# Redesigning a minibinder, substitution by substitution

The target is a ferric siderophore reductase C-terminal domain-containing protein from Actinomycetes.

Target sequence: MSEFSEVLEALRRVRGINPFFALDVGRPDETWLPGTALLEGPALKTTIDAIATRYKAEEPRVAASLFFLSYTARLLSPLTAANMPIDIRPENLWWQHHPVNGLSVRIELPQLGPAAPEALEPVVEAIQRVTPVARGLLWGNAMSNIAGALKMVVRARMLTAEEAELRGNRLMSSPPFEQAGEFLSIPGDLGFLRRSCCLYYRVAAGGKCGDCPLVK

Starting binder: MTLKEYFLKLIFPAFTPQEALLFRENEYEFYKMRRNFLKLDIKSEKDPKRIKDFEEALKAIEEYLEEYEKNN

Folding the sequences together gives this model.
């Protein structure tokens, strides 16, 4: 089976969990931006500002946090569920931001690439150039999405809680996810308590994420 | 209490980021996912009291989804 076919089959297998796991493949229409537009030019800041307006965020870092939370929810959910290093580098991505439906992403080629932290690093750096947000908060958002994806894969009966916990703890044994959080044993499920809050509670209509330390 | 209020008050603290985003941005898809999880939970659960709780939650979700689909 070719690398492209293997990636396509893995993405097909996981897309039914919810829309965040439904990563589409192929070049989109002209209304979409290339992933490299995140790294240079005005589109990233414009999008973060639009998020700030939509969610009535009073601080720039809240909107940046939400952008990255949404970005990694859509990329790391299917990548985690598929359990392979699908190429999510900006140069293999297309994206757009809709005022109502939020962020959309897709990959151009169904190929393998670098590990997720390496692929995401340029975007983390780009966000920091346009907003005063801490790297640890952004990486915490990414790890929270990985943990959430593992929980959903366990809830969907596609992975045991024990194997999911081993995978998550392996990721948290090295940068940038060291000490990002702690898994909790729950009958038939998987819990996660992250070390830092995603700042979701600061948006006008939002609530706290379930793994946020401010919940307790 | 509405189904939305129930989930925000009693269930939300356990939401993943994906669930929190989905609940706010696409409530219909959120409840479709919860329906599927509940159906699996009912199949695997052995405690009759918990099965009854799951079936009551499933009924509430299915009523919400039916009403949504009728009006959309």

All structures and binding effects described here are computational predictions, not measurements.

## R24A

What happens when R24, in the binder's second helix, shrinks to alanine?

Result: Computed binding goes up, and this variant becomes the current lead. R24 rests against target Y55 and A205 and hydrogen-bonds to the latter's backbone, whereas alanine only grazes target Y200. Elsewhere, binder Q18 gains a hydrogen bond to target N145, which may help offset the lost contacts.

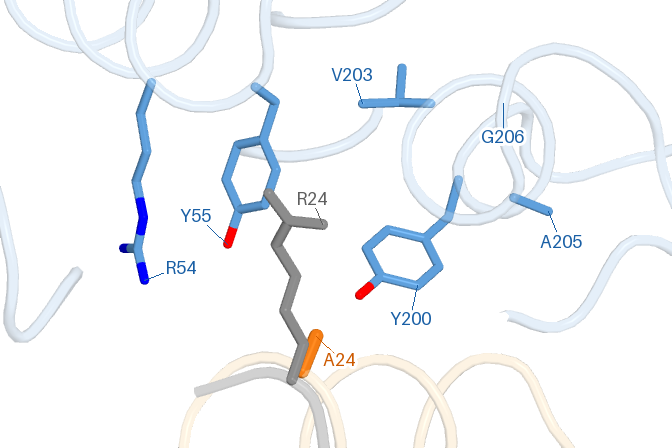
R24A, with the old side chain gray, the new one orange, and target residues including Y55, Y200 and A205 blue. Dashes in these pictures mark polar contacts in a single prediction; the text goes by what most predictions agree on, which may be fewer bonds.

## F15L and S44E

How does the binder respond to F15L in its loop and S44E in its third helix?

Result: The pair is strongly disfavored by the calculation. L15 gains a backbone hydrogen bond to target G210, and E44 replaces serine's hydrogen bond to target R157 with a salt bridge. Both look attractive, but losses elsewhere, including the bond from binder Q18 to target N145, may outweigh them.

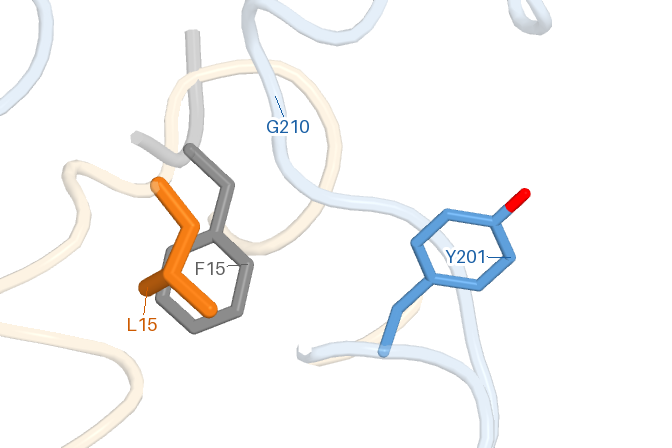
F15L beside target Y201 and G210.

## S44E

What does S44E do alone?

Result: The variant is predicted to bind more weakly and is set aside. Glutamate again pairs with target R157, so a new salt bridge does not guarantee a gain. The drop is smaller than with both substitutions, suggesting that F15L adds its own cost in this background.

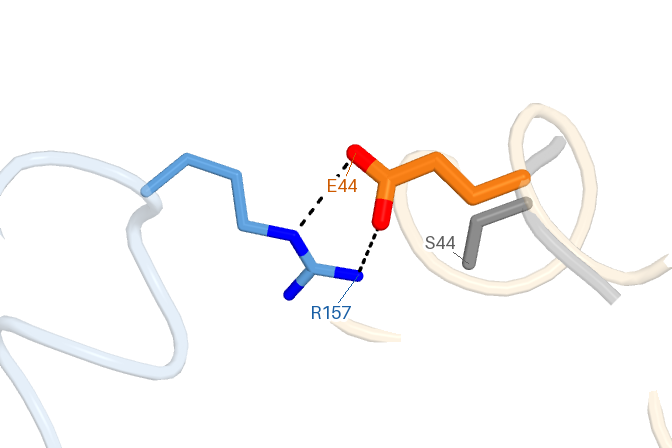
S44E next to target R157.

## F12L, F15L and S44E

What if the loop substitution F12L joins F15L and S44E?

Result: The calculation favors the trio, and all three enter the current lead. L15 again bonds to the backbone of target G210, and E44 pairs with target R157. Only F12L separates this variant from the disfavored pair, so it makes the difference here. The contacts do not explain why: neither F12 nor L12 touches the target consistently.

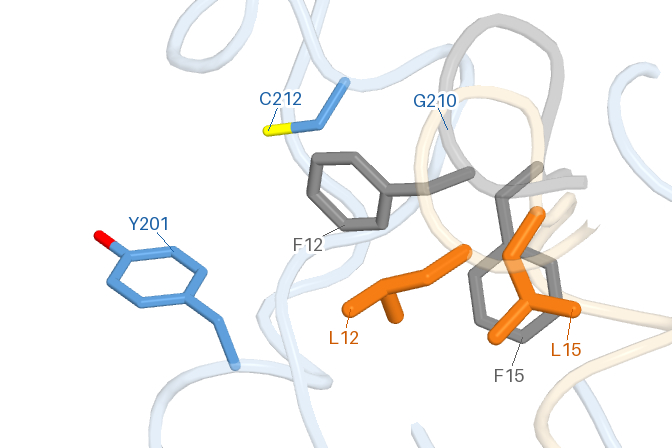
F15L and F12L with target Y201, G210 and C212.

## E19Y and D41N

What comes of removing negative charge with E19Y in the second helix and D41N in the third?

Result: Computed binding falls sharply. In the current lead, E19 lies against target M152, and D41 forms salt bridges with target R155 and R157. The variant cannot be placed reliably on the target. Tyrosine's bulk, the missing charges or both could be responsible.

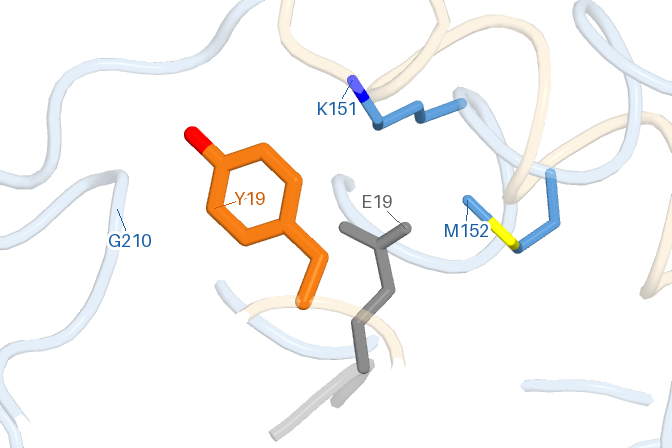
E19Y laid onto the earlier design's pose, near target K151, M152 and G210.

## L22F

How does an aromatic ring fare in the second helix, with L22F?

Result: Computed binding goes down, so leucine stays. Both side chains sit against target N18, P19 and F20, so the ring finds no new partners, while contacts shift elsewhere. This patch may suit leucine's shape better than a broad, flat ring.

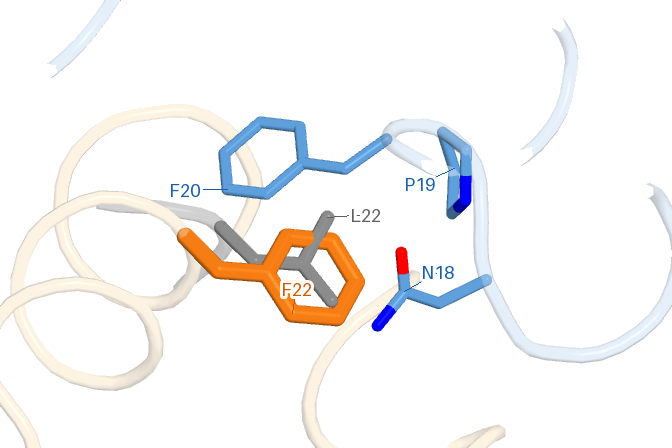
L22F against target N18, P19 and F20.

## L10Y and A24R

What happens with L10Y in the first helix and A24R, which restores the original arginine?

Result: This variant is predicted to bind more tightly and becomes the current lead. Where alanine only brushes target Y200, arginine lies against target Y55 and hydrogen-bonds to the backbone of target A204. Target K151 also gains a salt bridge with binder E19 and a hydrogen bond with the backbone of binder A14.

Neither L10 nor Y10 makes a lasting target contact. Since removing arginine is favored in the starting design, its value may depend on its surroundings, or Y10 may help indirectly.

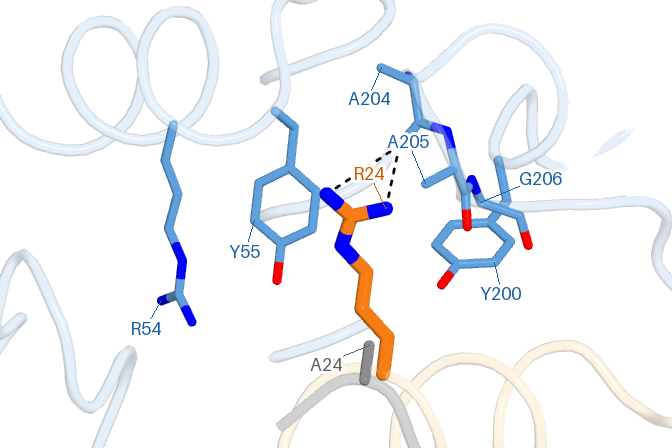
A24R among target residues including Y55, Y200 and A204.

## R34K and F37V

What do R34K and F37V do to the third helix's fit?

Result: Predicted binding is much weaker. Lysine removes the close approach between binder R34 and the similarly charged target R155. However, F37 covers target M152, R155 and A156, while valine reaches only R155. Lost nonpolar packing is a plausible cause, though neither substitution is tested alone.

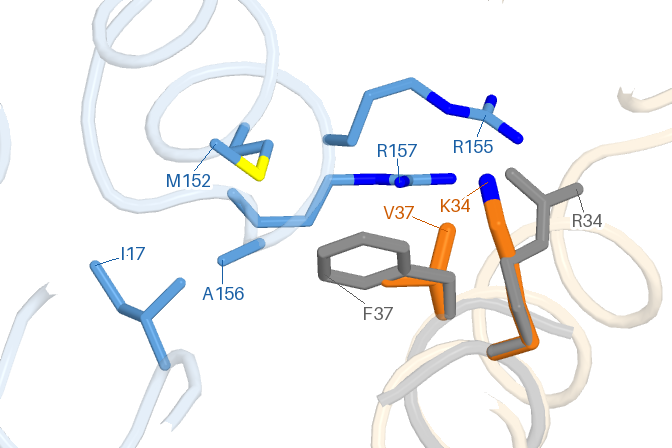
F37V and R34K with target residues including M152, R155 and A156.

## A14W

Does a large side chain in the loop, from A14W, make a difference?

Result: Computed binding is essentially unchanged, and the current lead keeps alanine. Tryptophan preserves the backbone hydrogen bond to target K151 and adds contact with target L184 and I186. Covering that extra hydrophobic surface brings no evident benefit.

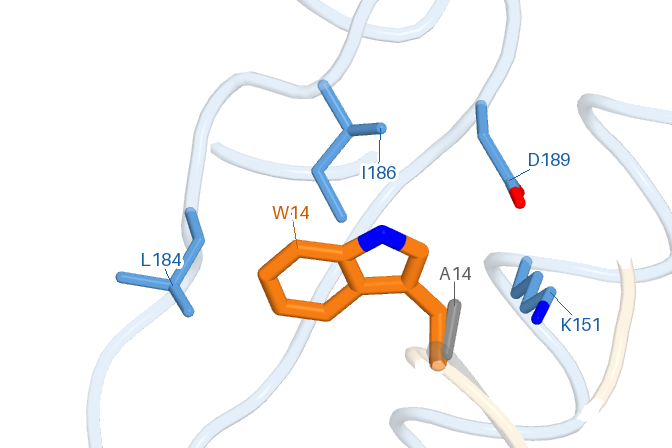
A14W near target K151, L184, I186 and D189.

## P17W and D41Q

How does P17W, early in the second helix, fare alongside D41Q?

Result: The calculation heavily disfavors this variant. P17 nestles against target L69, S144, C198, C209 and D211, whereas tryptophan meets target L66, L69, S70 and Y200. Neutral Q41 loses the salt bridges to target R155 and R157. Giving up either proline's compact fit or aspartate's charge could account for the drop.

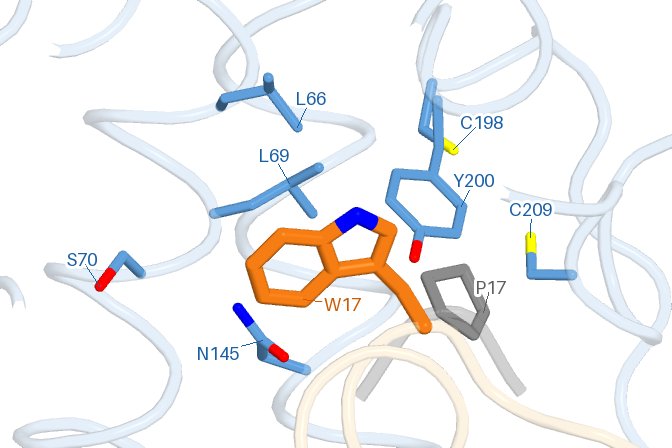
P17W among target residues including L66, L69, S70 and Y200.

## E25Q and D41E

What about two conservative substitutions, E25Q in the second helix and D41E in the third?

Result: Computed binding drops steeply. Q25 loses glutamate's salt bridge with target R74. E41 keeps its charge but only skims target R157, losing aspartate's bridges to that residue and target R155. Side-chain length therefore seems to matter for this pairing, although the cost cannot be divided between the substitutions.

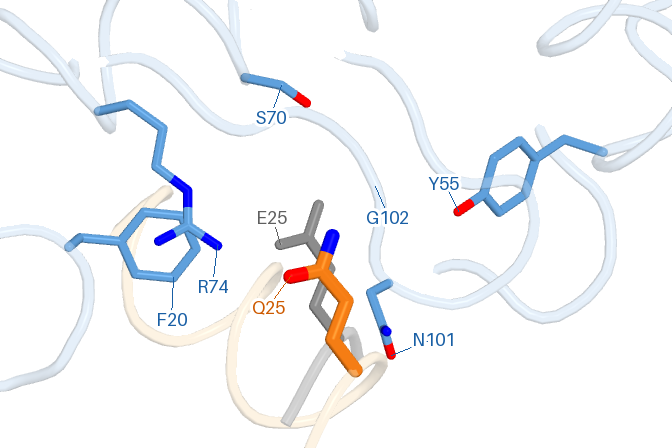
E25Q with target residues including F20, R74 and N101.

## R24E and E25L

What if R24E and E25L move the negative charge back one position?

Result: Weaker binding is predicted. E24 trades arginine's bond to the target A204 backbone for a salt bridge with target R54 and hydrogen bonds to target Y55 and Y200. L25 cannot pair with target R74, and binder P17 loses contact with target C198, C209 and D211. The new interactions apparently do not cover these losses.

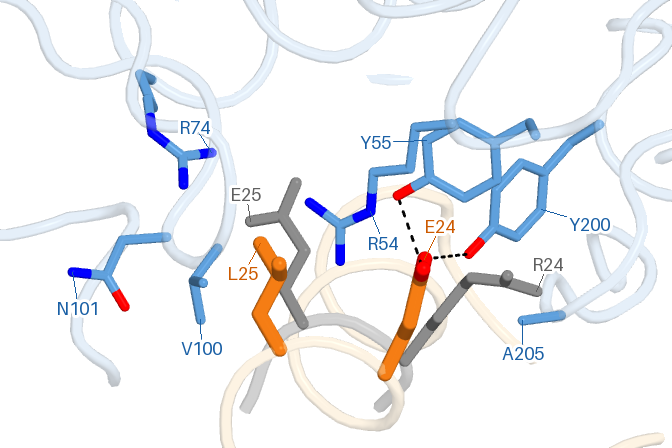
R24E and E25L near target residues including R54, Y55, R74 and Y200.

## L22A

What is the effect of trimming a side chain with L22A?

Result: Computed binding goes down a long way. Leucine's packing against target N18, P19 and F20 gives way to a complex with no dependable arrangement. Together with L22F, this suggests a patch that needs a medium-sized hydrophobic side chain.

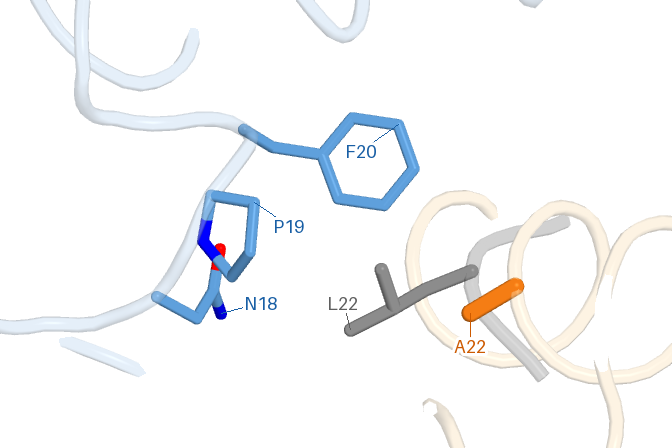
L22A beside target N18, P19 and F20.

## E19Q

Does swapping an acid for an amide matter, as in E19Q?

Result: The variant is predicted to bind far more weakly, and its position on the target becomes uncertain. E19 lies against target K151 and M152 and forms a salt bridge with the lysine. Glutamine is nearly the same size, which points to charge as the important property.

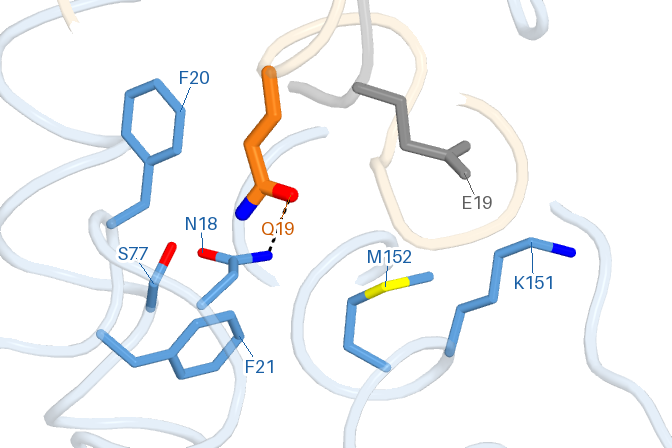
E19Q with target residues including K151 and M152.

## A20V and L22W

How does the second helix respond to added bulk from A20V and L22W?

Result: The pair is strongly disfavored by the calculation, which finds no convincing placement. In the current lead, A20 touches target Y200 and hydrogen-bonds to it through the backbone, while L22 covers target N18, P19 and F20. Crowding at either site is a possible explanation.

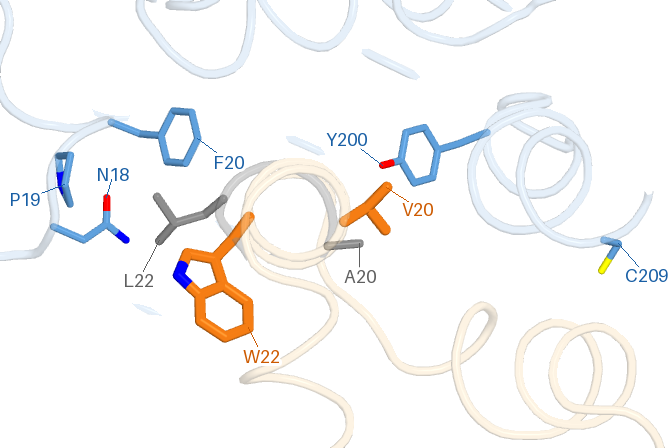
L22W and A20V with target N18, P19, F20, Y200 and C209.

## L15K and Q18E

What follows from adding charges through L15K in the loop and Q18E in the second helix?

Result: Computed binding is much lower. K15 loses the backbone hydrogen bond to target G210. E18 still touches target F20 and bonds to target S77, but lacks glutamine's hydrogen bonds to target N145. The salt bridge from binder E19 to target K151 also disappears. Either substitution could contribute.

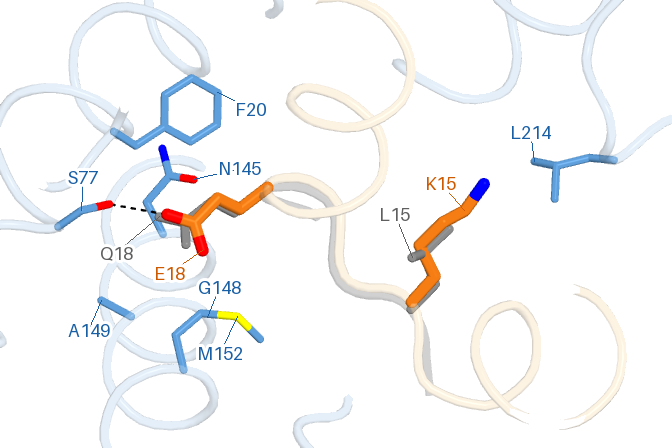
Q18E and L15K with target residues including F20, S77 and N145.

## L22I, E25W and N26F

What happens when L22I and E25W in the second helix accompany N26F in the following loop?

Result: Predicted binding weakens greatly, leaving no trustworthy pose in which to read new contacts. The substitutions reshape the side chain facing target N18, P19 and F20, remove the charge paired with target R74, and replace an asparagine that has no regular target partner. Their separate effects are unknown.

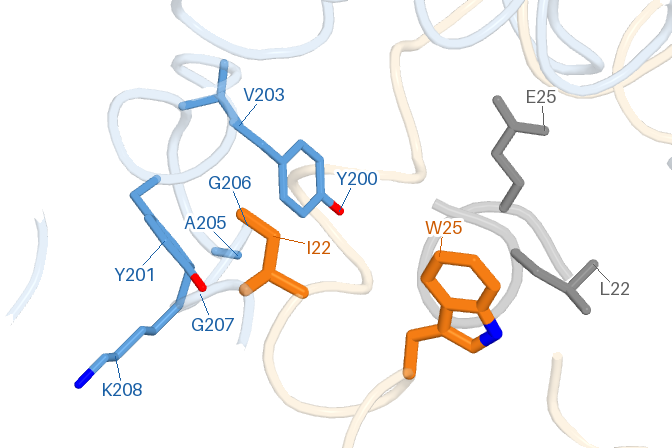
E25W and L22I laid onto the earlier design's pose, with target residues including Y200, Y201 and V203.

## Q18E

What does Q18E do with L15 left in place?

Result: Computed binding falls sharply with this substitution alone. Glutamate keeps the contacts with target F20 and S77 and gains a hydrogen bond to the backbone of target A149, but loses those to target N145. Glutamine's amide can both donate and accept hydrogen bonds, while charged glutamate only accepts. The site probably needs that donor, tolerates charge poorly, or both.

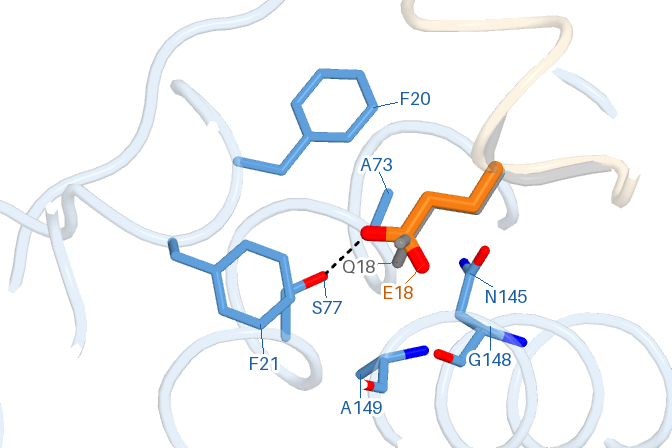
Q18E among target residues including F20, S77, N145 and A149.

## The final design

The best design overall carries L10Y, F12L, F15L and S44E, with R24 restored. It is predicted to bind far more tightly than the starting binder, and its interface is modelled with confidence.

Final binder: MTLKEYFLKYILPALTPQEALLFRENEYEFYKMRRNFLKLDIKEEKDPKRIKDFEEALKAIEEYLEEYEKNN

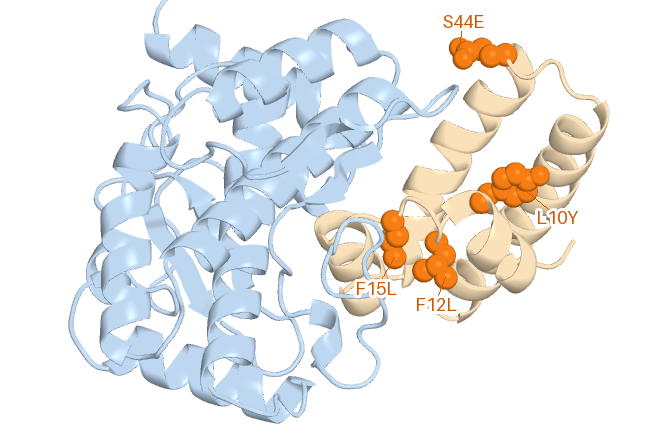
The final complex, with the target pale blue, the binder pale orange, and side chains that differ from the start as orange spheres.

## What this target wants from a binder

The predictions favor an interface centered on the binder's second helix. Single substitutions give the clearest guidance: keep a neutral amide at Q18 for target S77 and N145, a negative charge at E19 beside target K151, and a medium-sized hydrophobic residue at L22 against target N18, P19 and F20.

Combined substitutions suggest, less directly, a preference for compact P17 and A20 and for acidic E25 opposite target R74. In the third helix, they support a broad nonpolar F37 over target M152, R155 and A156, and the short acid D41 paired with target R155 and R157.

Other preferences depend on context. Binder L15 and E44 are favored only in the company of L12, and the evidence on R24 runs both ways.

The predictions argue against charging Q18, neutralizing E19, or shrinking or enlarging L22. They also caution against chasing extra contacts, since a new salt bridge or hydrophobic patch can leave computed binding unchanged or lower.